Interviewer: The target is phosphoglycerate mutase from Curtobacterium: MLCTWVSHPEVTVDPTVRIQDWGLSPVGRARAAHIATLFPQPLRIVSSSERKALDTAGIIAGQWGSEFEVDEDLGEMDRSATGYLDPREFEPTVDAFFAEPHRSARGWERAIDAQSRVERAVRRIAAQTPERGIAFIAHGGVGALLLASLRREPISRALDQPAMGSSFAFDPQDWTALSSWEHVG

The starting antibody Fv, numbered sequentially along its heavy (H:) and light (L:) chains, is: VH: QVQLVQSGAEVKKPGSSVKVSCKASGGTFRTSSISWVRQAPGQGLEWMGGIFVPDGTTNYAQKFQGRVTITADESTSTAYMELSSLRSEDTAVYYCARGYSGDFASSHLYVWGQGTMVTVSS VL: QSVLTQPPSVSGAPGQRVTISCTGGNSNIGAGNFVHWYQQLPGAAPKLLIYGNSNRPSGVPDRFSGSQSGTSASLAITGLQADDEADYYCQSGDDSGNYIFFGGGTQLTVL

Modelled complex:
Amino acid sequence: MLCTWVSHPEVTVDPTVRIQDWGLSPVGRARAAHIATLFPQPLRIVSSSERKALDTAGIIAGQWGSEFEVDEDLGEMDRSATGYLDPREFEPTVDAFFAEPHRSARGWERAIDAQSRVERAVRRIAAQTPERGIAFIAHGGVGALLLASLRREPISRALDQPAMGSSFAFDPQDWTALSSWEHVG
Amino acid sequence: QVQLVQSGAEVKKPGSSVKVSCKASGGTFRTSSISWVRQAPGQGLEWMGGIFVPDGTTNYAQKFQGRVTITADESTSTAYMELSSLRSEDTAVYYCARGYSGDFASSHLYVWGQGTMVTVSS
Amino acid sequence: QSVLTQPPSVSGAPGQRVTISCTGGNSNIGAGNFVHWYQQLPGAAPKLLIYGNSNRPSGVPDRFSGSQSGTSASLAITGLQADDEADYYCQSGDDSGNYIFFGGGTQLTVL
Repeated sequence: MLCTWVSHPEVTVDPTVRIQDWGLSPVGRARAAHIATLFPQPLRIVSSSERKALDTAGIIAGQWGSEFEVDEDLGEMDRSATGYLDPREFEPTVDAFFAEPHRSARGWERAIDAQSRVERAVRRIAAQTPERGIAFIAHGGVGALLLASLRREPISRALDQPAMGSSFAFDPQDWTALSSWEHVG
Repeated sequence: QVQLVQSGAEVKKPGSSVKVSCKASGGTFRTSSISWVRQAPGQGLEWMGGIFVPDGTTNYAQKFQGRVTITADESTSTAYMELSSLRSEDTAVYYCARGYSGDFASSHLYVWGQGTMVTVSS
Repeated sequence: QSVLTQPPSVSGAPGQRVTISCTGGNSNIGAGNFVHWYQQLPGAAPKLLIYGNSNRPSGVPDRFSGSQSGTSASLAITGLQADDEADYYCQSGDDSGNYIFFGGGTQLTVL
């Protein structure tokens, strides 16, 4: 059964708010509505518990007139050790996160641990309804980790999404990626 | 099938408080938002505030900030709205309504409760 | 006064077309926030009629349609019937994403 991993689209950055509590920007809301039109029929929707993913799932569910589910284990790598980093610090930290998967970058969740967490969650969720397609509404960072696992490749930032609001298809039974990231635009 | 059933009509004295309940059945309460909307006799709809059940975030219209409290109890699938320091101008029908998203600005209200009449008189 | 402006009343004869406007500004409809429409029959709770500017829920006939342009939205009703006589409200939100605004409402009379 075909599954799709969807990264949340554009957010409103607010350094005074915890990153997991950031919501979609107006552009992000429009892109989430567009994502709903790309599926030939409604799917089972499972979102991470972060606000930006919940907003995305809610918009898609609203377009379909359907419900969605939440699973905390679909969350982005835990970055709470640093909180918000400006781009000059953020980008090198993300590079380190991907480059050394068995080491914590500045106290962040290790990439190997985040990959394991998301892999277990996706396997568990897909096993509940093996005959049903699923849209996983989540994040780019852990999406790159999942994609590496699905391709049986080393963790690398080269597998990062091209932009927020991207998706890839995969087969959870064969544990195989069926596409690369495609930006929904 | 999603339904919202509200508590019964209330008659209150000025200066008191009222707490209206809104019990949801059908659908998934845990991933919903609940808005409260009132309508004074012969008047239009007025949004009071809402709660996004997944994270408990509340937003209140400025007019009601400080007088309204909205809560949700996932174990009973029930939302509550409490309005304090009642005045005669608070006489209205109070509706709860269900939405999909914590982004209230974009969310349509696809199921409405039957309404609860609150009369404030001395 | 309401942030979203609707005409207080409109009227039409059976079979005719009417439109109901909803005018906002740059901080709501103009910020890209959707417009939704509700019908309220006498003595009843509001009912969703149009969502996301132009989408109809199941059970709403296609003679109801919505559109949006710039800072304004419009509800069109064709083939007017006596039971369309109701109050109609538009809804949108603010640019922060936190608040809902309703228009002041429009009373439709079918003559």

Designer: Every structure and effect on binding here comes from prediction, not laboratory measurement.

Interviewer: H:Y100, in CDR-H3, rests against the target's G58, A61 and G62. With H:Y100V, would the predicted complex be more or less stable?

Designer: Much less stable, with no reliable pose. Small helix residues leave a shallow surface that a ring can cover, and valine probably falls short.

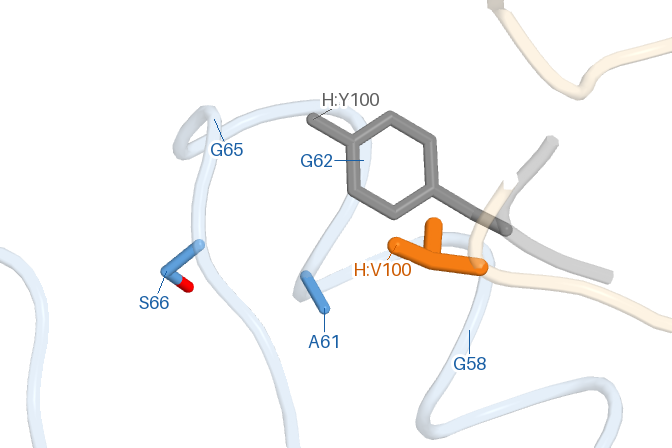
H:Y100V near G58, A61 and G62, with the old side chain gray, the new one orange and target residues blue. Only one of the repeated predictions is pictured each time, with dashes for its possible hydrogen bonds; the text goes by what most predictions agree on, which may be fewer bonds.

Interviewer: Does H:Y100D, replacing the same ring, leave predicted binding unchanged?

Designer: No, it drops sharply, again without a dependable pose. Aspartate likely gives up the same coverage and brings charge to an uncharged patch.

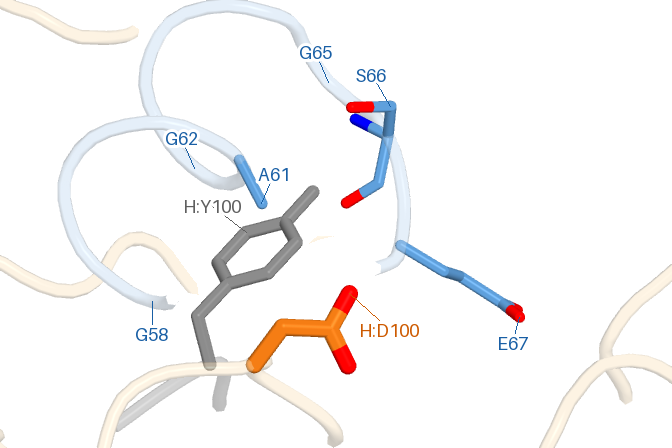
H:Y100D near G58, A61, G62 and E67.

Interviewer: L:D95, in CDR-L3, grazes the target's R29. Is L:D95R a predicted gain, loss or neutral?

Designer: A gain, and it becomes the reference. The arginine also only grazes R29, so the contacts don't explain it.

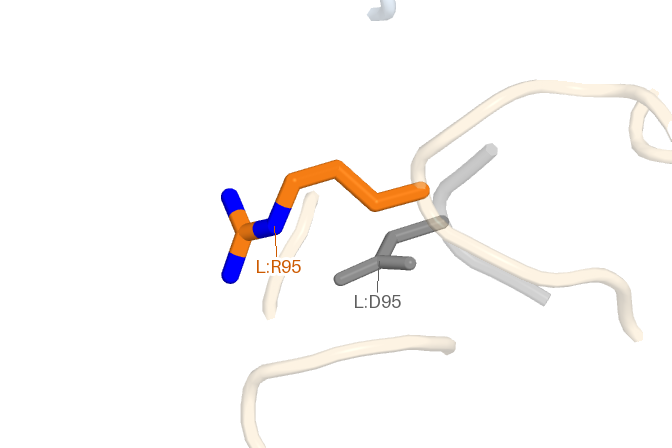
L:D95R, with no target residue close enough to draw.

Interviewer: L:A31, in CDR-L1, just brushes the target's P26. Would L:A31G make the modelled complex more or less stable?

Designer: Far less stable, with no trustworthy pose. So faint a contact hardly accounts for that; glycine may loosen the loop.

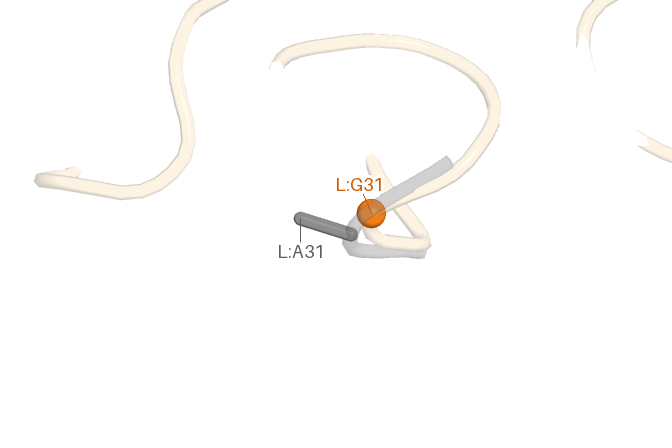
L:A31G, with no target residue within drawing range.

Interviewer: L:N55, in CDR-L2, lightly touches the target's Q63. Does L:N55K leave computed binding unchanged?

Designer: No, it goes down. Lysine lies against Q63 and hydrogen-bonds to it, so the visible contacts leave the decline unexplained.

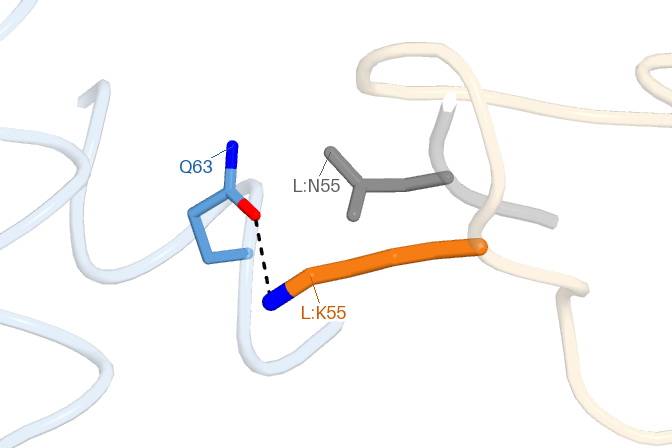
L:N55K beside Q63.

Interviewer: H:T28, in CDR-H1, hydrogen-bonds through its backbone to the target's E67. How would you label the prediction for H:T28N?

Designer: A gain, and the new reference. Asparagine keeps that bond and adds one to the backbone of F68, probably anchoring this target loop better.

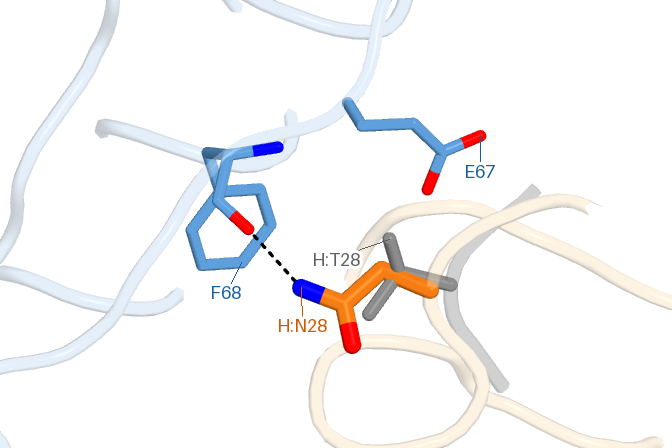
H:T28N beside E67 and F68.

Interviewer: L:D94, in CDR-L3, skims R29. Would L:D94Y raise or lower predicted stability?

Designer: Lower it greatly, and no convincing pose emerges. Losing negative charge near R29 or crowding the loop could be responsible.

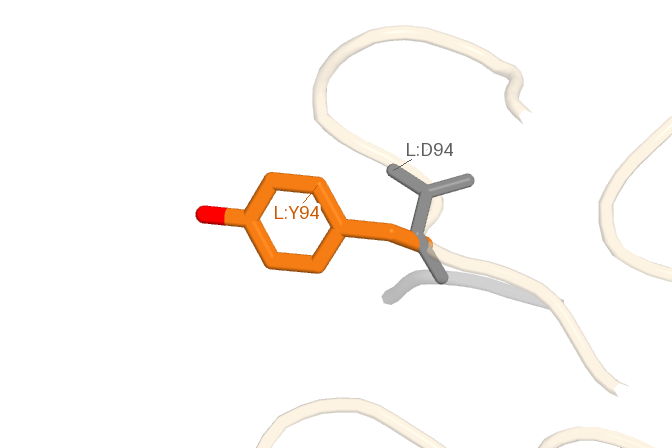
L:D94Y, with no target residue near enough to show.

Interviewer: H:Y110, in CDR-H3, has marginal contact with E67. Does H:Y110A leave modelled binding unchanged?

Designer: Yes, roughly, so the reference keeps tyrosine. Alanine makes no lasting contact. H:S101 leaves G58 while the H:G102 backbone bonds to the target's D55, and these shifts may offset each other.

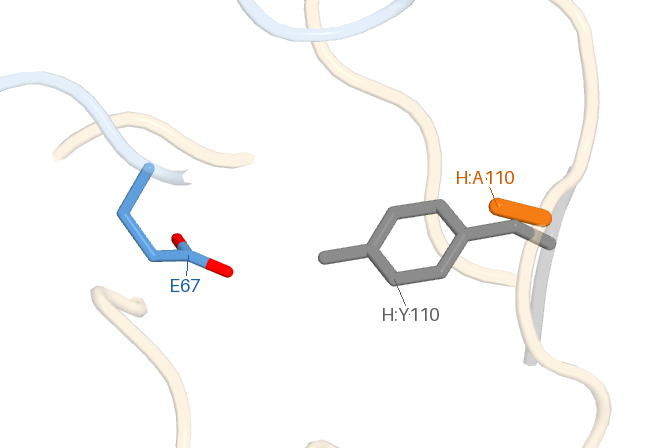
H:Y110A near E67.

Interviewer: One variant combines H:S33T, H:P54F, L:N55K and L:R95S. H:S33 has no steady contact, and H:P54, in CDR-H2, touches the target's L54. L:N55 now hydrogen-bonds to Q63, as the L:R95 backbone does to R29. Predicted gain, loss or neutral?

Designer: A large gain, and all four enter the reference. H:F54 spreads across S49, L54 and V70, a largely nonpolar patch suited to a ring. H:T33 stays out of contact, L:K55 bonds to the Q63 backbone, and L:S95 keeps the R29 bond. Elsewhere, H:T57 bonds to R51, and H:Y100 shifts from G58 toward G65 and S66. The phenylalanine is a plausible contributor, but no mutation can take sole credit, and L:N55K alone was unfavorable.

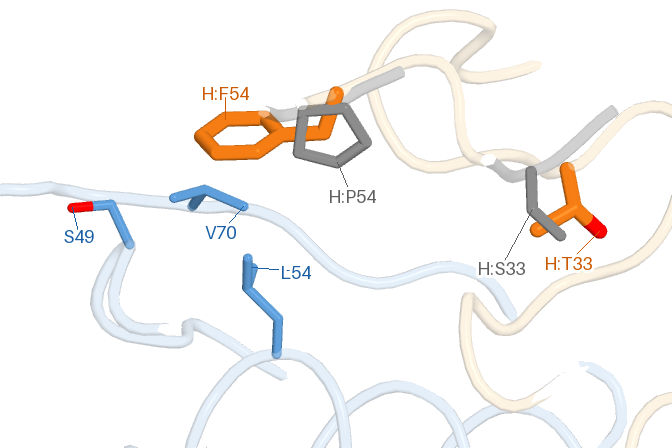
H:P54F and H:S33T, with S49, L54 and V70.

Interviewer: Take H:F54Y, H:A105K, H:Y110L and L:G97K together. H:F54 covers that patch, H:A105 and L:G97 graze R29, and H:Y110 grazes E67. Is the predicted complex more or less stable?

Designer: Much less stable. H:Y54 covers the same residues, while H:L110 and L:K97 make no steady contact. H:K105 presses positive charge against R29, and H:Y100 loses its bond to G65. Repulsion is a reasonable suspect, though not isolated.

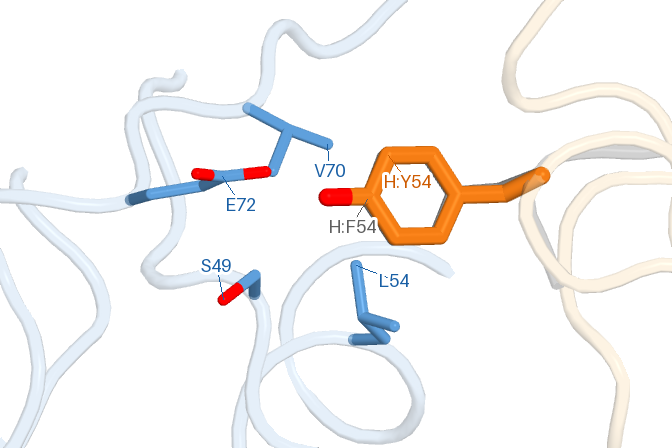
H:F54Y with S49, L54, V70 and E72.

Interviewer: Does H:F54L alone, replacing the ring over S49, L54 and V70, leave predicted binding unchanged?

Designer: No, it falls. Leucine retains L54 and V70 but misses S49, suggesting that the patch rewards breadth as well as hydrophobicity.

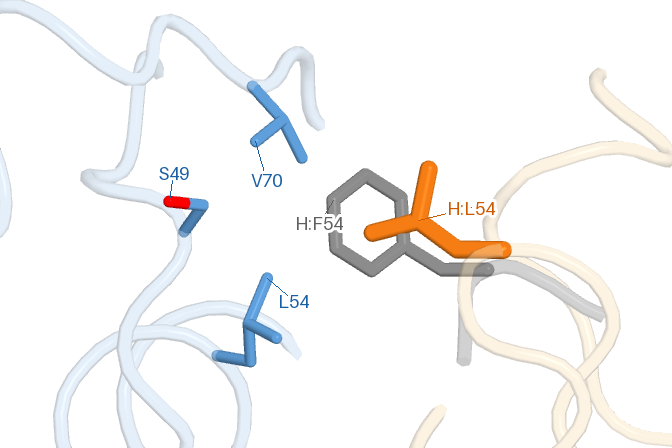
H:F54L with S49, L54 and V70.

Interviewer: Consider H:N28Y, H:F52N, H:Y100M and L:F34N. H:N28 bonds to E67 and F68, H:F52 touches L54 and F68, H:Y100 lies along G62 and G65 through E67, and L:F34 meets A33 and Q63. What label does the prediction get?

Designer: A large loss, in a different pose. H:Y28 moves to the target's L54, D55 and F68, H:N52 bonds to R29, H:M100 touches G62 and Q63, and L:N34 loses contact. Removing several rings at once probably undermines the original fit.

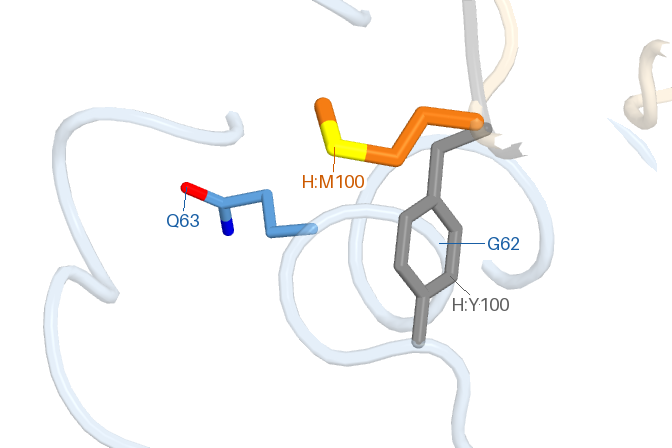
H:Y100M near G62 and Q63, with the old binder laid onto the new pose.

Interviewer: Now H:F52H, H:S101E, H:D103E and L:G97E. H:F52 contacts L54 and F68, H:S101 sits against G58, H:D103 touches I59 and salt-bridges R29, and L:G97 skims R29. Would computed stability rise or fall?

Designer: Fall steeply. H:E101 gains a salt bridge with R51, and H:E103 keeps the one with R29 but leaves I59. H:H52 merely brushes R51, L:E97 has no steady contact, and the bonds from H:T57 to R51 and H:Y100 to G65 vanish. The added charge pairing apparently cannot repay those losses.

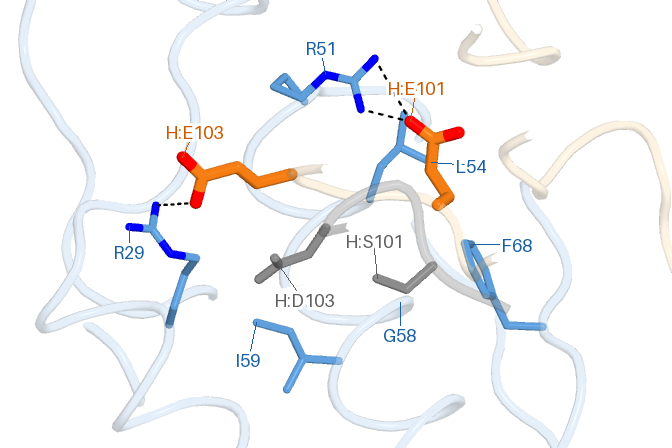
H:S101E and H:D103E with R29, R51, L54, G58, I59 and F68.

Interviewer: L:N33, in CDR-L1, hydrogen-bonds to R29. Does L:N33Q leave expected binding unchanged?

Designer: No, it drops a long way. Glutamine scarcely reaches R29 and loses the bond. The extra methylene likely misplaces an otherwise identical amide.

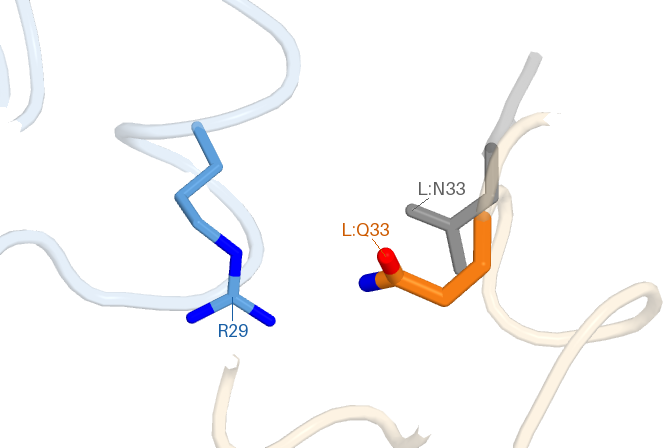
L:N33Q near R29.

Interviewer: H:S101, in CDR-H3, nestles against G58. Is H:S101L a predicted gain, loss or neutral?

Designer: A large loss. Leucine reaches L54 and F68 instead, while H:F52 loses L54 and H:T57 loses its R51 bond. Glutamate turned toward the same spot, so larger side chains may displace their neighbors here.

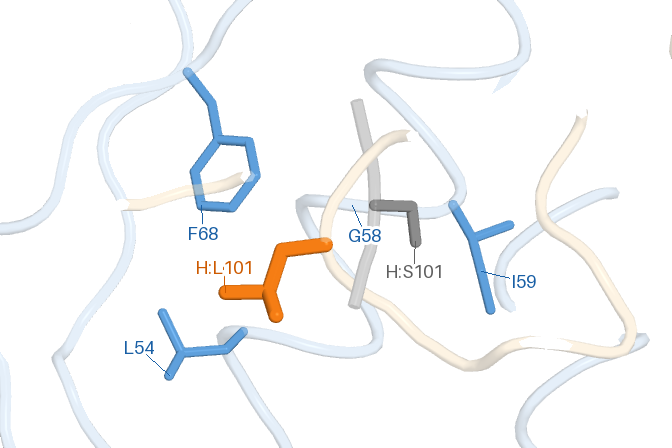
H:S101L with L54, G58, I59 and F68.

Interviewer: Another variant carries H:Y100R, H:A105L, L:G52A and L:D94S. H:Y100 spans G62 and G65 through E67, bonding to the G65 backbone. H:A105 and L:D94 brush R29, and L:G52 brushes Q63. Is the modelled complex more or less stable?

Designer: Far less stable. H:R100 bonds to the backbones of G65 and S66 but no longer covers G62 or E67. H:L105 still only brushes R29, and L:A52 and L:S94 lose touch. Blame is uncertain, although positions 100 and 94 both tolerated single mutations poorly.

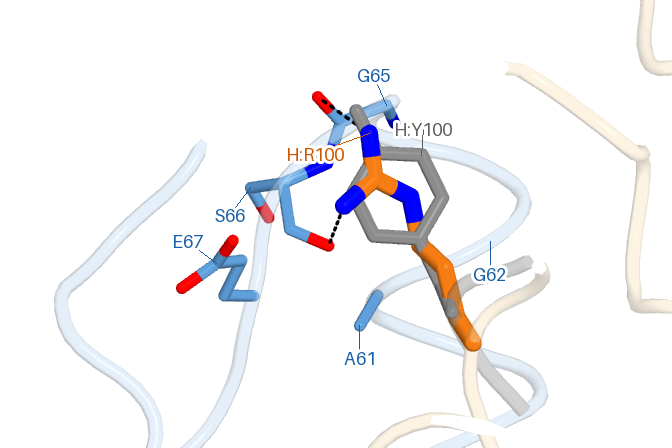
H:Y100R with A61, G62, G65, S66 and E67.

Interviewer: H:H108, in CDR-H3, leans on G62. Does H:H108Q leave predicted binding unchanged?

Designer: No, it goes up, giving a new reference. Glutamine keeps the contact and hydrogen-bonds to the G62 backbone. Its flexible amide probably suits the exposed backbone near the helix end.

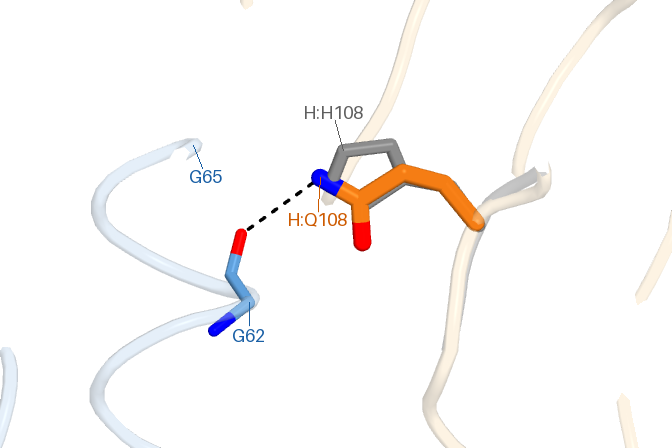
H:H108Q near G62 and G65.

Interviewer: Which design is best overall?

Designer: That one, with H:T28N, H:S33T, H:P54F, H:H108Q, L:N55K and L:D95S relative to the start. It has a confidently modelled interface and is predicted to bind far better: VH: QVQLVQSGAEVKKPGSSVKVSCKASGGNFRTSTISWVRQAPGQGLEWMGGIFVFDGTTNYAQKFQGRVTITADESTSTAYMELSSLRSEDTAVYYCARGYSGDFASSQLYVWGQGTMVTVSS VL: QSVLTQPPSVSGAPGQRVTISCTGGNSNIGAGNFVHWYQQLPGAAPKLLIYGNSKRPSGVPDRFSGSQSGTSASLAITGLQADDEADYYCQSGDSSGNYIFFGGGTQLTVL

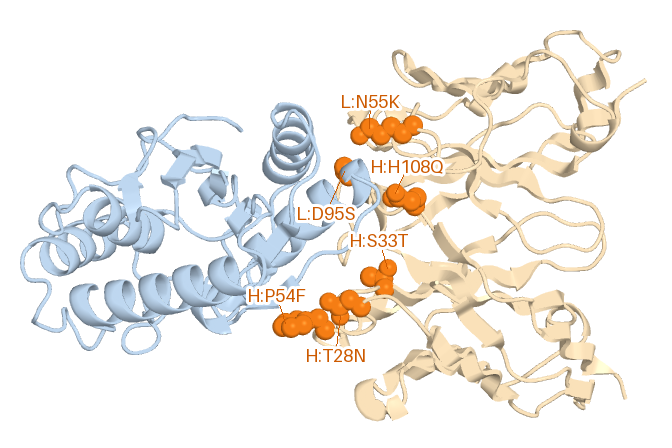
The final complex, with the target pale blue, the binder pale orange and side chains that differ from the start as orange spheres.

Interviewer: What does this target want from a binder?

Designer: The predictions favor broad rings on its shallow surfaces: tyrosine at H:100 along G62 and the following loop, and phenylalanine at H:54 over S49, L54 and V70. They favor amides of the right reach, with H:N28 at the F68 backbone, H:Q108 at the G62 backbone and L:N33 at R29. Salt bridges from H:D103 to R29, H:D55 to R51 and H:R98 to E67 complete the modelled interface, though none was tested alone.

They argue against enlarging H:S101, shrinking H:Y100 or H:F54, and lengthening L:N33. L:A31 and L:D94 also look worth keeping despite their faint contacts. A new hydrogen bond or salt bridge is not enough in itself, especially when neighboring contacts are lost to make it.